Engineer: A histidine in a loop of our target, an alphaproteobacterial DUF427 domain-containing protein, offers hydrogen bonds to a 63-residue minibinder.

The target is: MAEAIWNGVTLAEADTIAHVEGNIYFPIDAVNWDYLRHSRDFPITFCHWKGFASYFDVIVAGKKNIGAAWHYEEPYEEASLIKDHIAFWKGVEIKNAPQKGRGVVEPSPSHRGNKSGWEALCWLIRHSKGSTLDANEIFKNTEITEAEFDLAWDMPDVQRYAKRYRWSVEKRTPLILKRSEGPPVEIF

The starting binder is: MSRRERRREIFERLFKKYDRLFEEYLESPNRDKSISEEVMGLIMLAMMFDDYRREVRRRERRR

Analyst: That is target H48, which meets the loop between the binder's helices. All structures and binding changes here are computed, not measured.

Engineer: Binder L21, in helix 1, rests on target F42 and P43. Is L21Y likely to gain or lose affinity?

Analyst: A large gain is predicted, making it the incumbent, our best design so far. Tyrosine keeps both contacts and adds target D41 and I66, probably because its ring covers more surface.

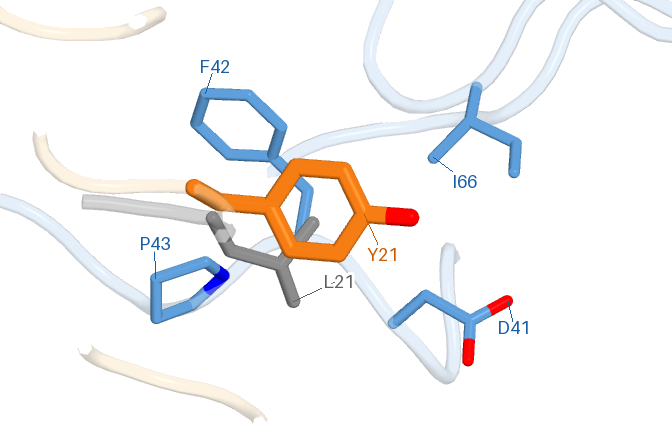
L21Y, old side chain gray and new orange, with target D41, F42, P43 and I66 in blue. Dashes in these pictures mark polar contacts in a single prediction; the discussion ignores those that don't recur across predictions.

Engineer: Loop residue I35 touches target F46, and M47, in helix 2, touches target I44, T45, F52 and W118. Does I35F/M47Q hold more tightly?

Analyst: Seemingly not; its predicted grip loosens. F35 adds target H48 and R126, while Q47 keeps only T45 and F52. Either edit could be responsible.

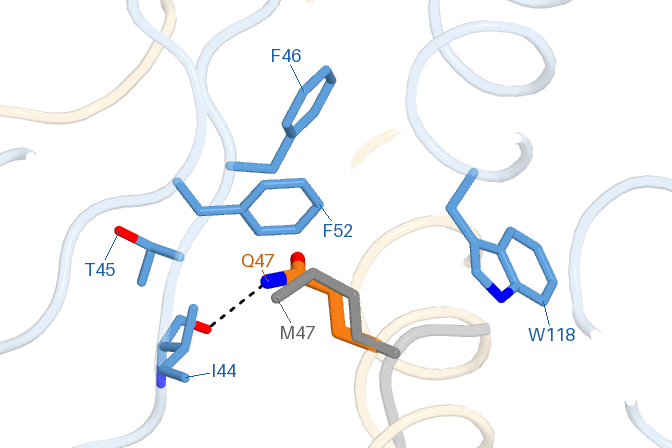
M47Q beside target I44, T45, F52 and W118.

Engineer: Loop residue D32 touches target C47 and hydrogen-bonds to H48; R53, in helix 2, engages target E143 and E148. How would you classify D32L/R53Y?

Analyst: Strongly affinity-reducing, by prediction. No reliable pose emerges. Leucine's side chain cannot hydrogen-bond to H48, a plausible cause, though the edits are not separated.

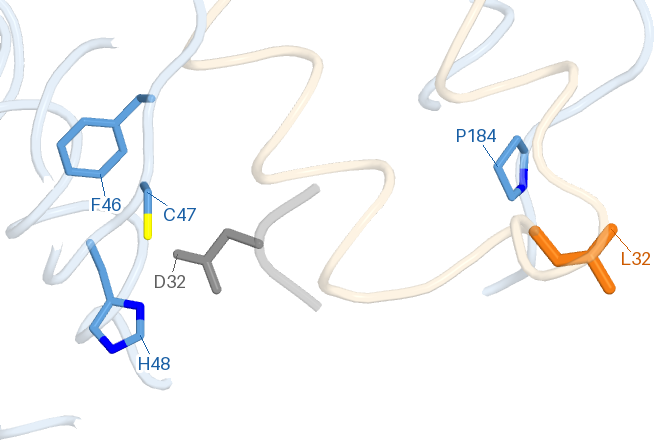
D32L overlaid on the earlier pose, near target C47 and H48.

Engineer: In helix 1, R8 touches target M155, and F15 touches target D157, V158 and Y161. Does R8W/F15L reduce the hold?

Analyst: No, the modelled hold is about the same. Neither replacement makes steady contact, suggesting those contacts are dispensable. The incumbent stays.

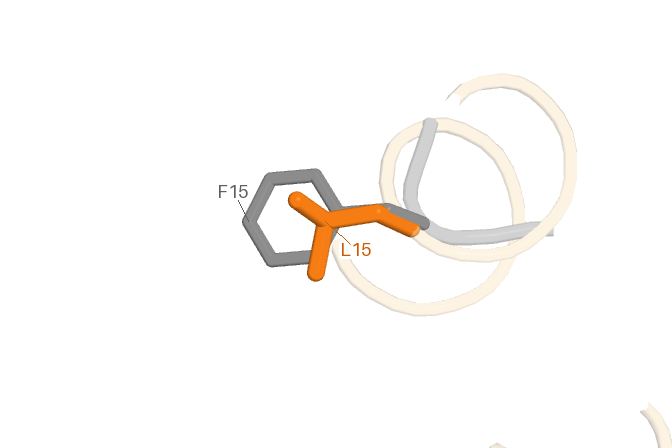
F15L, with no target residue close enough to draw.

Engineer: E24, in helix 1, forms a salt bridge with target K90. Does E24W make the binder stick better?

Analyst: No, predicted binding is far worse. The pose shifts, with W24 against target F42, I66 and K90. That packing apparently cannot replace the charge pair.

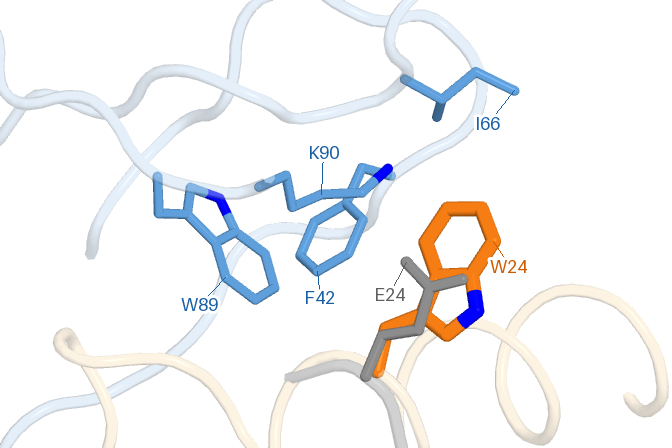
E24W among target F42, I66, W89 and K90.

Engineer: F22, in helix 1, touches target Y165. Loop residue P29 lies against target W70 and W89, its backbone hydrogen-bonding to N23. How would F22I/P29L compare with the incumbent?

Analyst: Much lower expected affinity. There is no dependable pose to inspect. Proline's rigidity may shape the loop, but losing F22's ring could also matter.

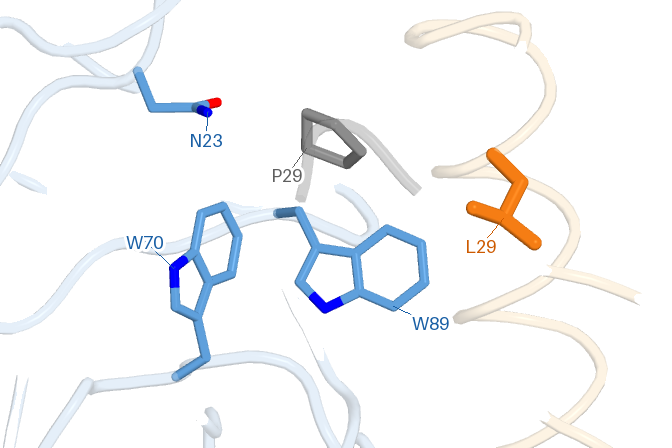
P29L overlaid on the earlier pose, near target N23, W70 and W89.

Engineer: L45, in helix 2, touches target Y161, while R53 hydrogen-bonds to target E143's backbone and pairs with E148. Should L45V/R53K gain or lose affinity?

Analyst: Likely neither; predicted affinity holds, and the incumbent stays. V45 still meets Y161, K53 only packs against E143, and binder R8 picks up target L151. Arginine's polar bonds look optional.

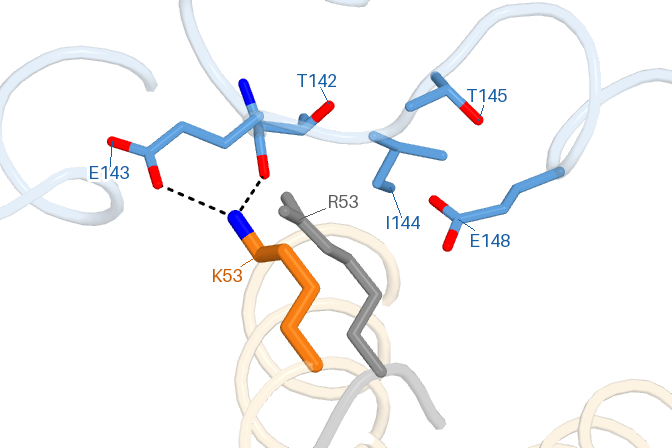
R53K near target E143 and E148.

Engineer: In helix 2, E37 pairs with target R164 and touches Y165 and P184; V39 meets target I125. Does E37G/V39T grip more tightly?

Analyst: Seemingly not; the computed grip stays similar, so neither edit is kept. G37 just grazes Y165, and T39 meets target R126. Binder E24 gains packing against target W89 and K90, perhaps compensating.

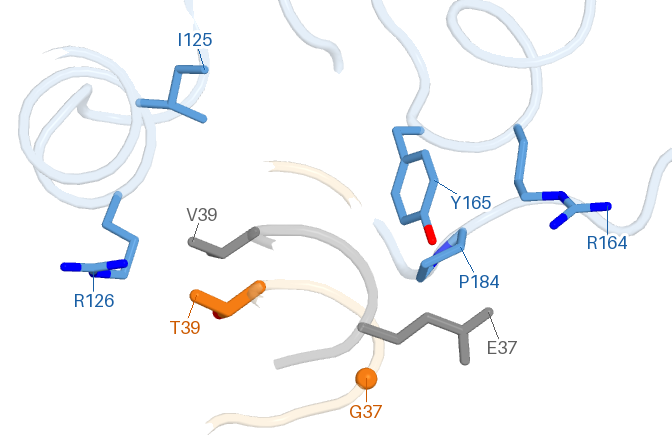
E37G/V39T with target I125, R126, R164, Y165 and P184.

Engineer: F11, in helix 1, contacts target A152, M155 and V158, and V39 again starts on target I125. How do you classify F11Y/V39T?

Analyst: Neutral in the predictions, and not carried forward. Neither new residue keeps a stable contact, so the originals probably contribute little.

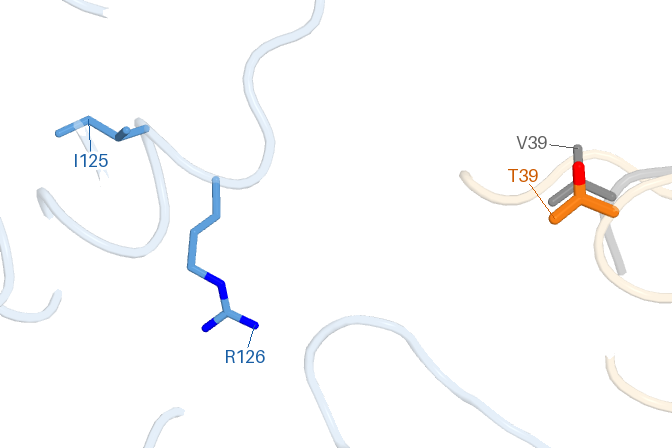
V39T near target I125 and R126.

Engineer: R8 rests on target M155, and E24 pairs with target K90. Does R8F/E24K weaken the hold?

Analyst: Yes, the predicted hold drops sharply. The binder cannot be placed reliably. Lysine would face K90 with a like charge, which, alongside E24W, suggests the salt bridge matters.

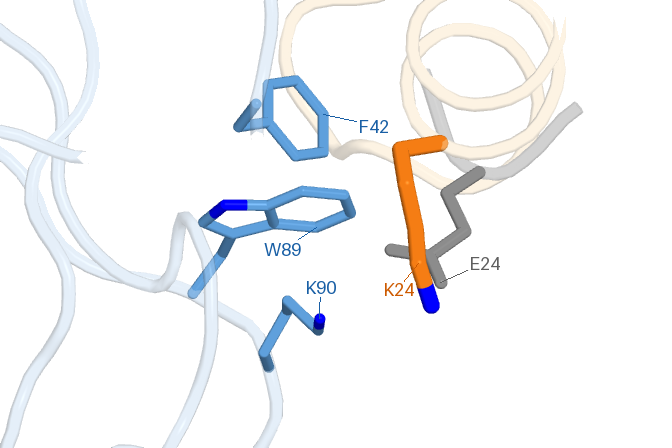
E24K overlaid on the earlier pose, near target F42, W89 and K90.

Engineer: Y25, in helix 1, touches target F42 and T45, and V39 touches target I125. Does Y25W/V39L improve binding?

Analyst: No, modelled binding worsens. The pose moves: W25 keeps only T45, L39 meets target C122, and binder M47 loses target F52. Extra bulk at either position may disturb the fit.

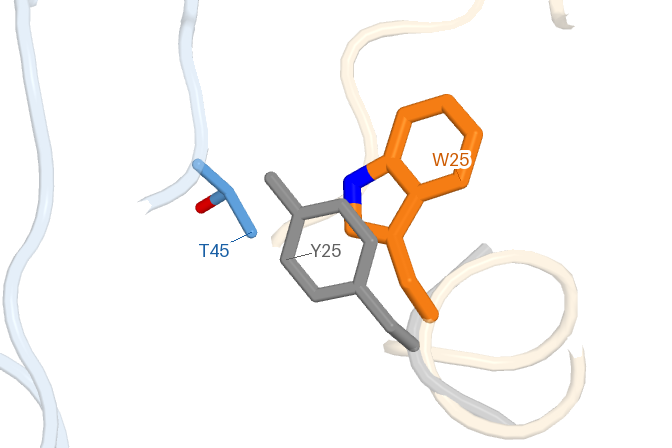
Y25W beside target T45.

Engineer: Loop residue N30 hydrogen-bonds to target Y55, W70 and Y72, while R53 engages target E143 and E148. Imagine the incumbent with N30Y/R53L: how does affinity compare?

Analyst: It is predicted to be far lower. No trustworthy pose results. Since R53's bonds seemed optional earlier, the likelier cause is replacing a compact hydrogen-bonding amide with a bulky ring.

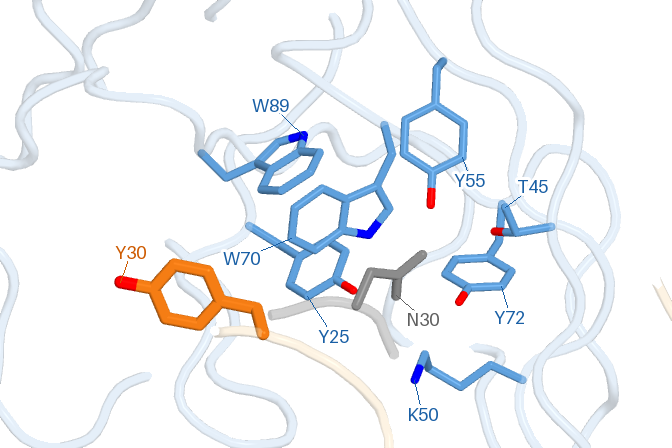
N30Y overlaid on the earlier pose, near target Y55, W70 and Y72.

Engineer: F15 lies on target D157, V158 and Y161, and R53 on target E143 and E148. Is F15M/R53E likely to gain or lose affinity?

Analyst: Likely neither; computed affinity holds, leaving the incumbent in place. The pose shifts, and neither replacement has a steady partner. Tolerating charge reversal suggests position 53 is peripheral.

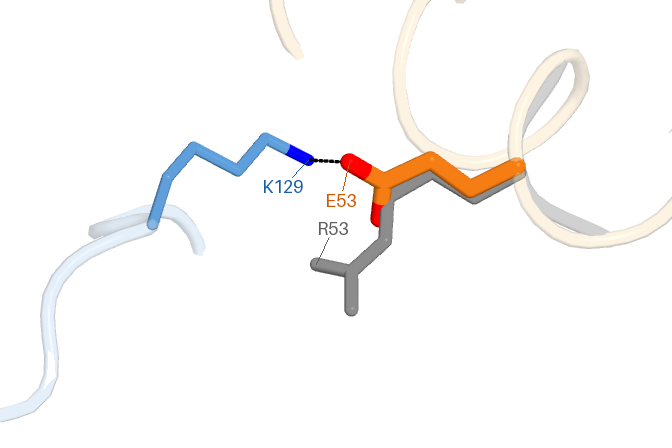
R53E with target K129.

Engineer: In helix 2, G41's backbone hydrogen-bonds to target Y161, and M47 contacts target I44, T45, F52 and W118. Does G41A/M47Q hold more tightly?

Analyst: Seemingly yes; predicted binding improves, and this becomes the incumbent. In a shifted pose, A41 lacks steady contact, while Q47 touches target P43 and I44 and hydrogen-bonds to I44's backbone. Binder K17 gains a salt bridge to target D41, and binder M40 meets target T45. Alanine may steady the helix while glutamine satisfies a loop backbone group, but neither earns sole credit.

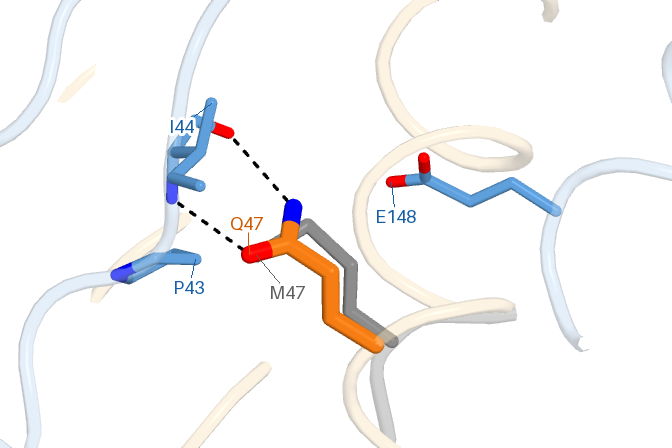
M47Q with target P43, I44 and E148.

Engineer: I35 touches target F46, while A46, in helix 2, has no consistent partner. How would you classify I35F/A46I?

Analyst: Affinity-reducing, as modelled. F35 adds target H48 and R126, and I46 reaches target W118, L121 and I138. But the pose shifts, separating binder K17, M40 and Q47 from target D41, T45 and P43 respectively, which may outweigh the additions.

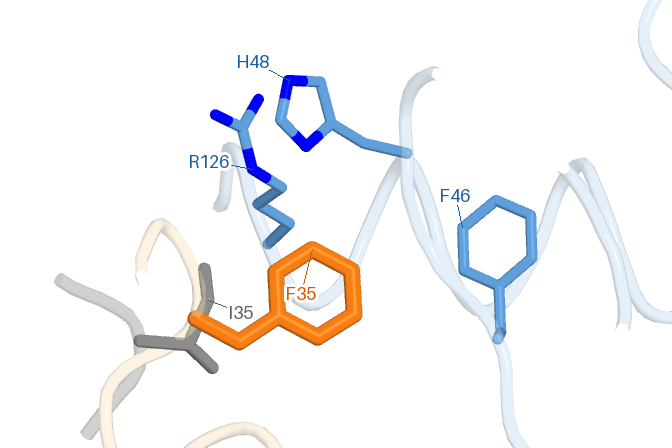
I35F beside target F46, H48 and R126.

Engineer: D19, in helix 1, has no steady contact, and I35 sits on target F46. Does D19E/I35F reduce the hold?

Analyst: Yes, the expected hold is reduced. E19 pairs with target R160 and touches Y161, F35 again adds target H48 and R126, and binder I43 meets target W118. Yet the pose moves and the same contacts disappear. Phenylalanine may crowd the loop, though I35F never appears alone.

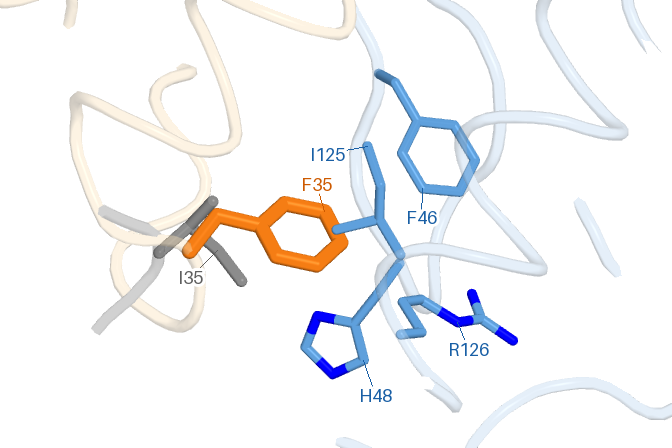
I35F with target F46, H48, I125 and R126.

Engineer: In helix 2, I43 touches target F46, and M44 touches target P43. Does I43M/M44F make the binder stick better?

Analyst: Yes, predicted binding improves, giving a new incumbent. M43 spans target I44, T45, F46 and F52, while F44 covers target P43 and T45. The pose shifts, bringing binder R8 and E12 onto target M155, and binder F11 onto target A152. A flexible chain and a flat ring may together fit this surface more closely.

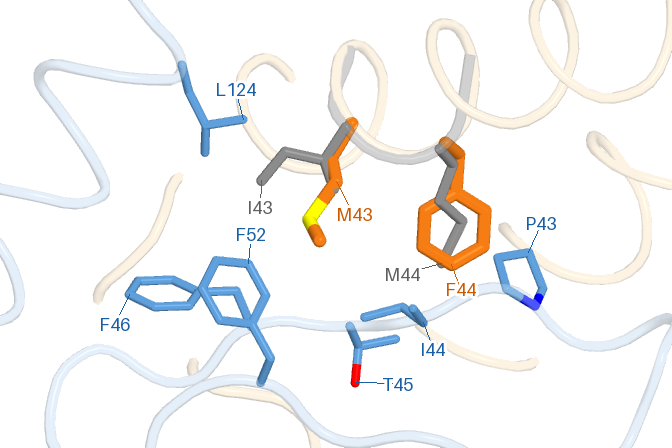
I43M/M44F against target P43, I44, T45, F46 and F52.

Engineer: Neither R7, in helix 1, nor Y52, in helix 2, steadily touches the target. How would an R7K/Y52W variant compare?

Analyst: Comparable predicted affinity, so the incumbent stands. The replacements also lack stable contacts, which probably explains it.

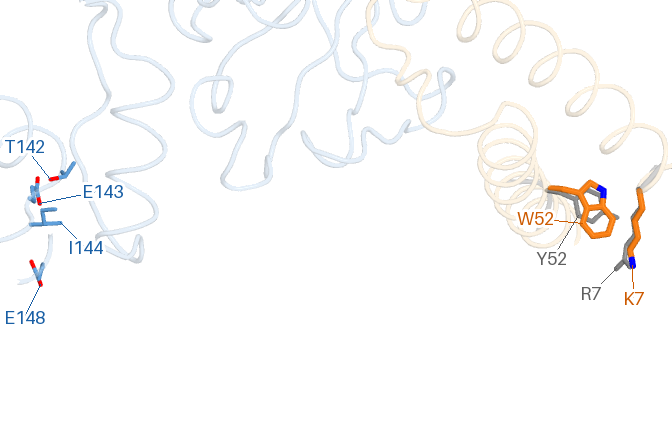
R7K/Y52W with target T142, E143, I144 and E148.

Engineer: Which design is best overall?

Analyst: The one carrying L21Y/G41A/I43M/M44F/M47Q, predicted to bind far better than the start, with a confidently modelled interface.

Its sequence is: MSRRERRREIFERLFKKYDRYFEEYLESPNRDKSISEEVMALMFLAQMFDDYRREVRRRERRR

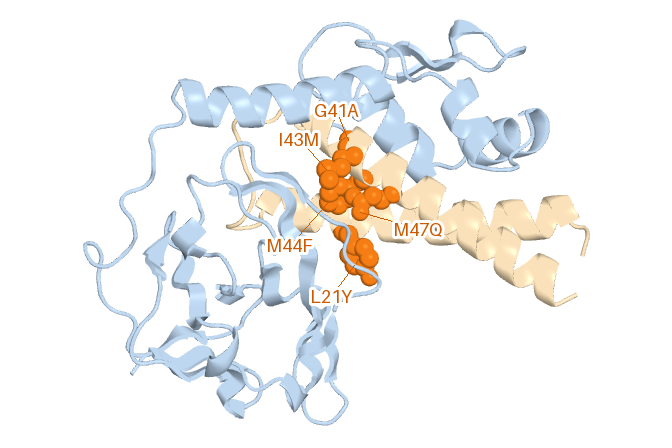
The final complex, target pale blue and binder pale orange, with side chains changed from the start as orange spheres.

Engineer: What does this target want from a binder?

Analyst: The predictions favor close coverage of target D41 through F46. Tyrosine at binder position 21 has the clearest support. Methionine at 43 with phenylalanine at 44, and alanine at 41 with glutamine at 47, are supported as pairs.

They also favor an acidic side chain at 24 facing target K90. On evidence from paired edits, they favor keeping the binder's loop: rigid P29 against target W70 and W89, compact polar N30 by target Y55, W70 and Y72, and D32 hydrogen-bonded to target H48.

Binder positions 11, 15 and 53 appear tolerant. The predictions argue against tryptophan or lysine at 24 and, less certainly, phenylalanine at 35 or enlarging 25 and 39 together. Added bulk seems unhelpful when its new contacts cost established ones.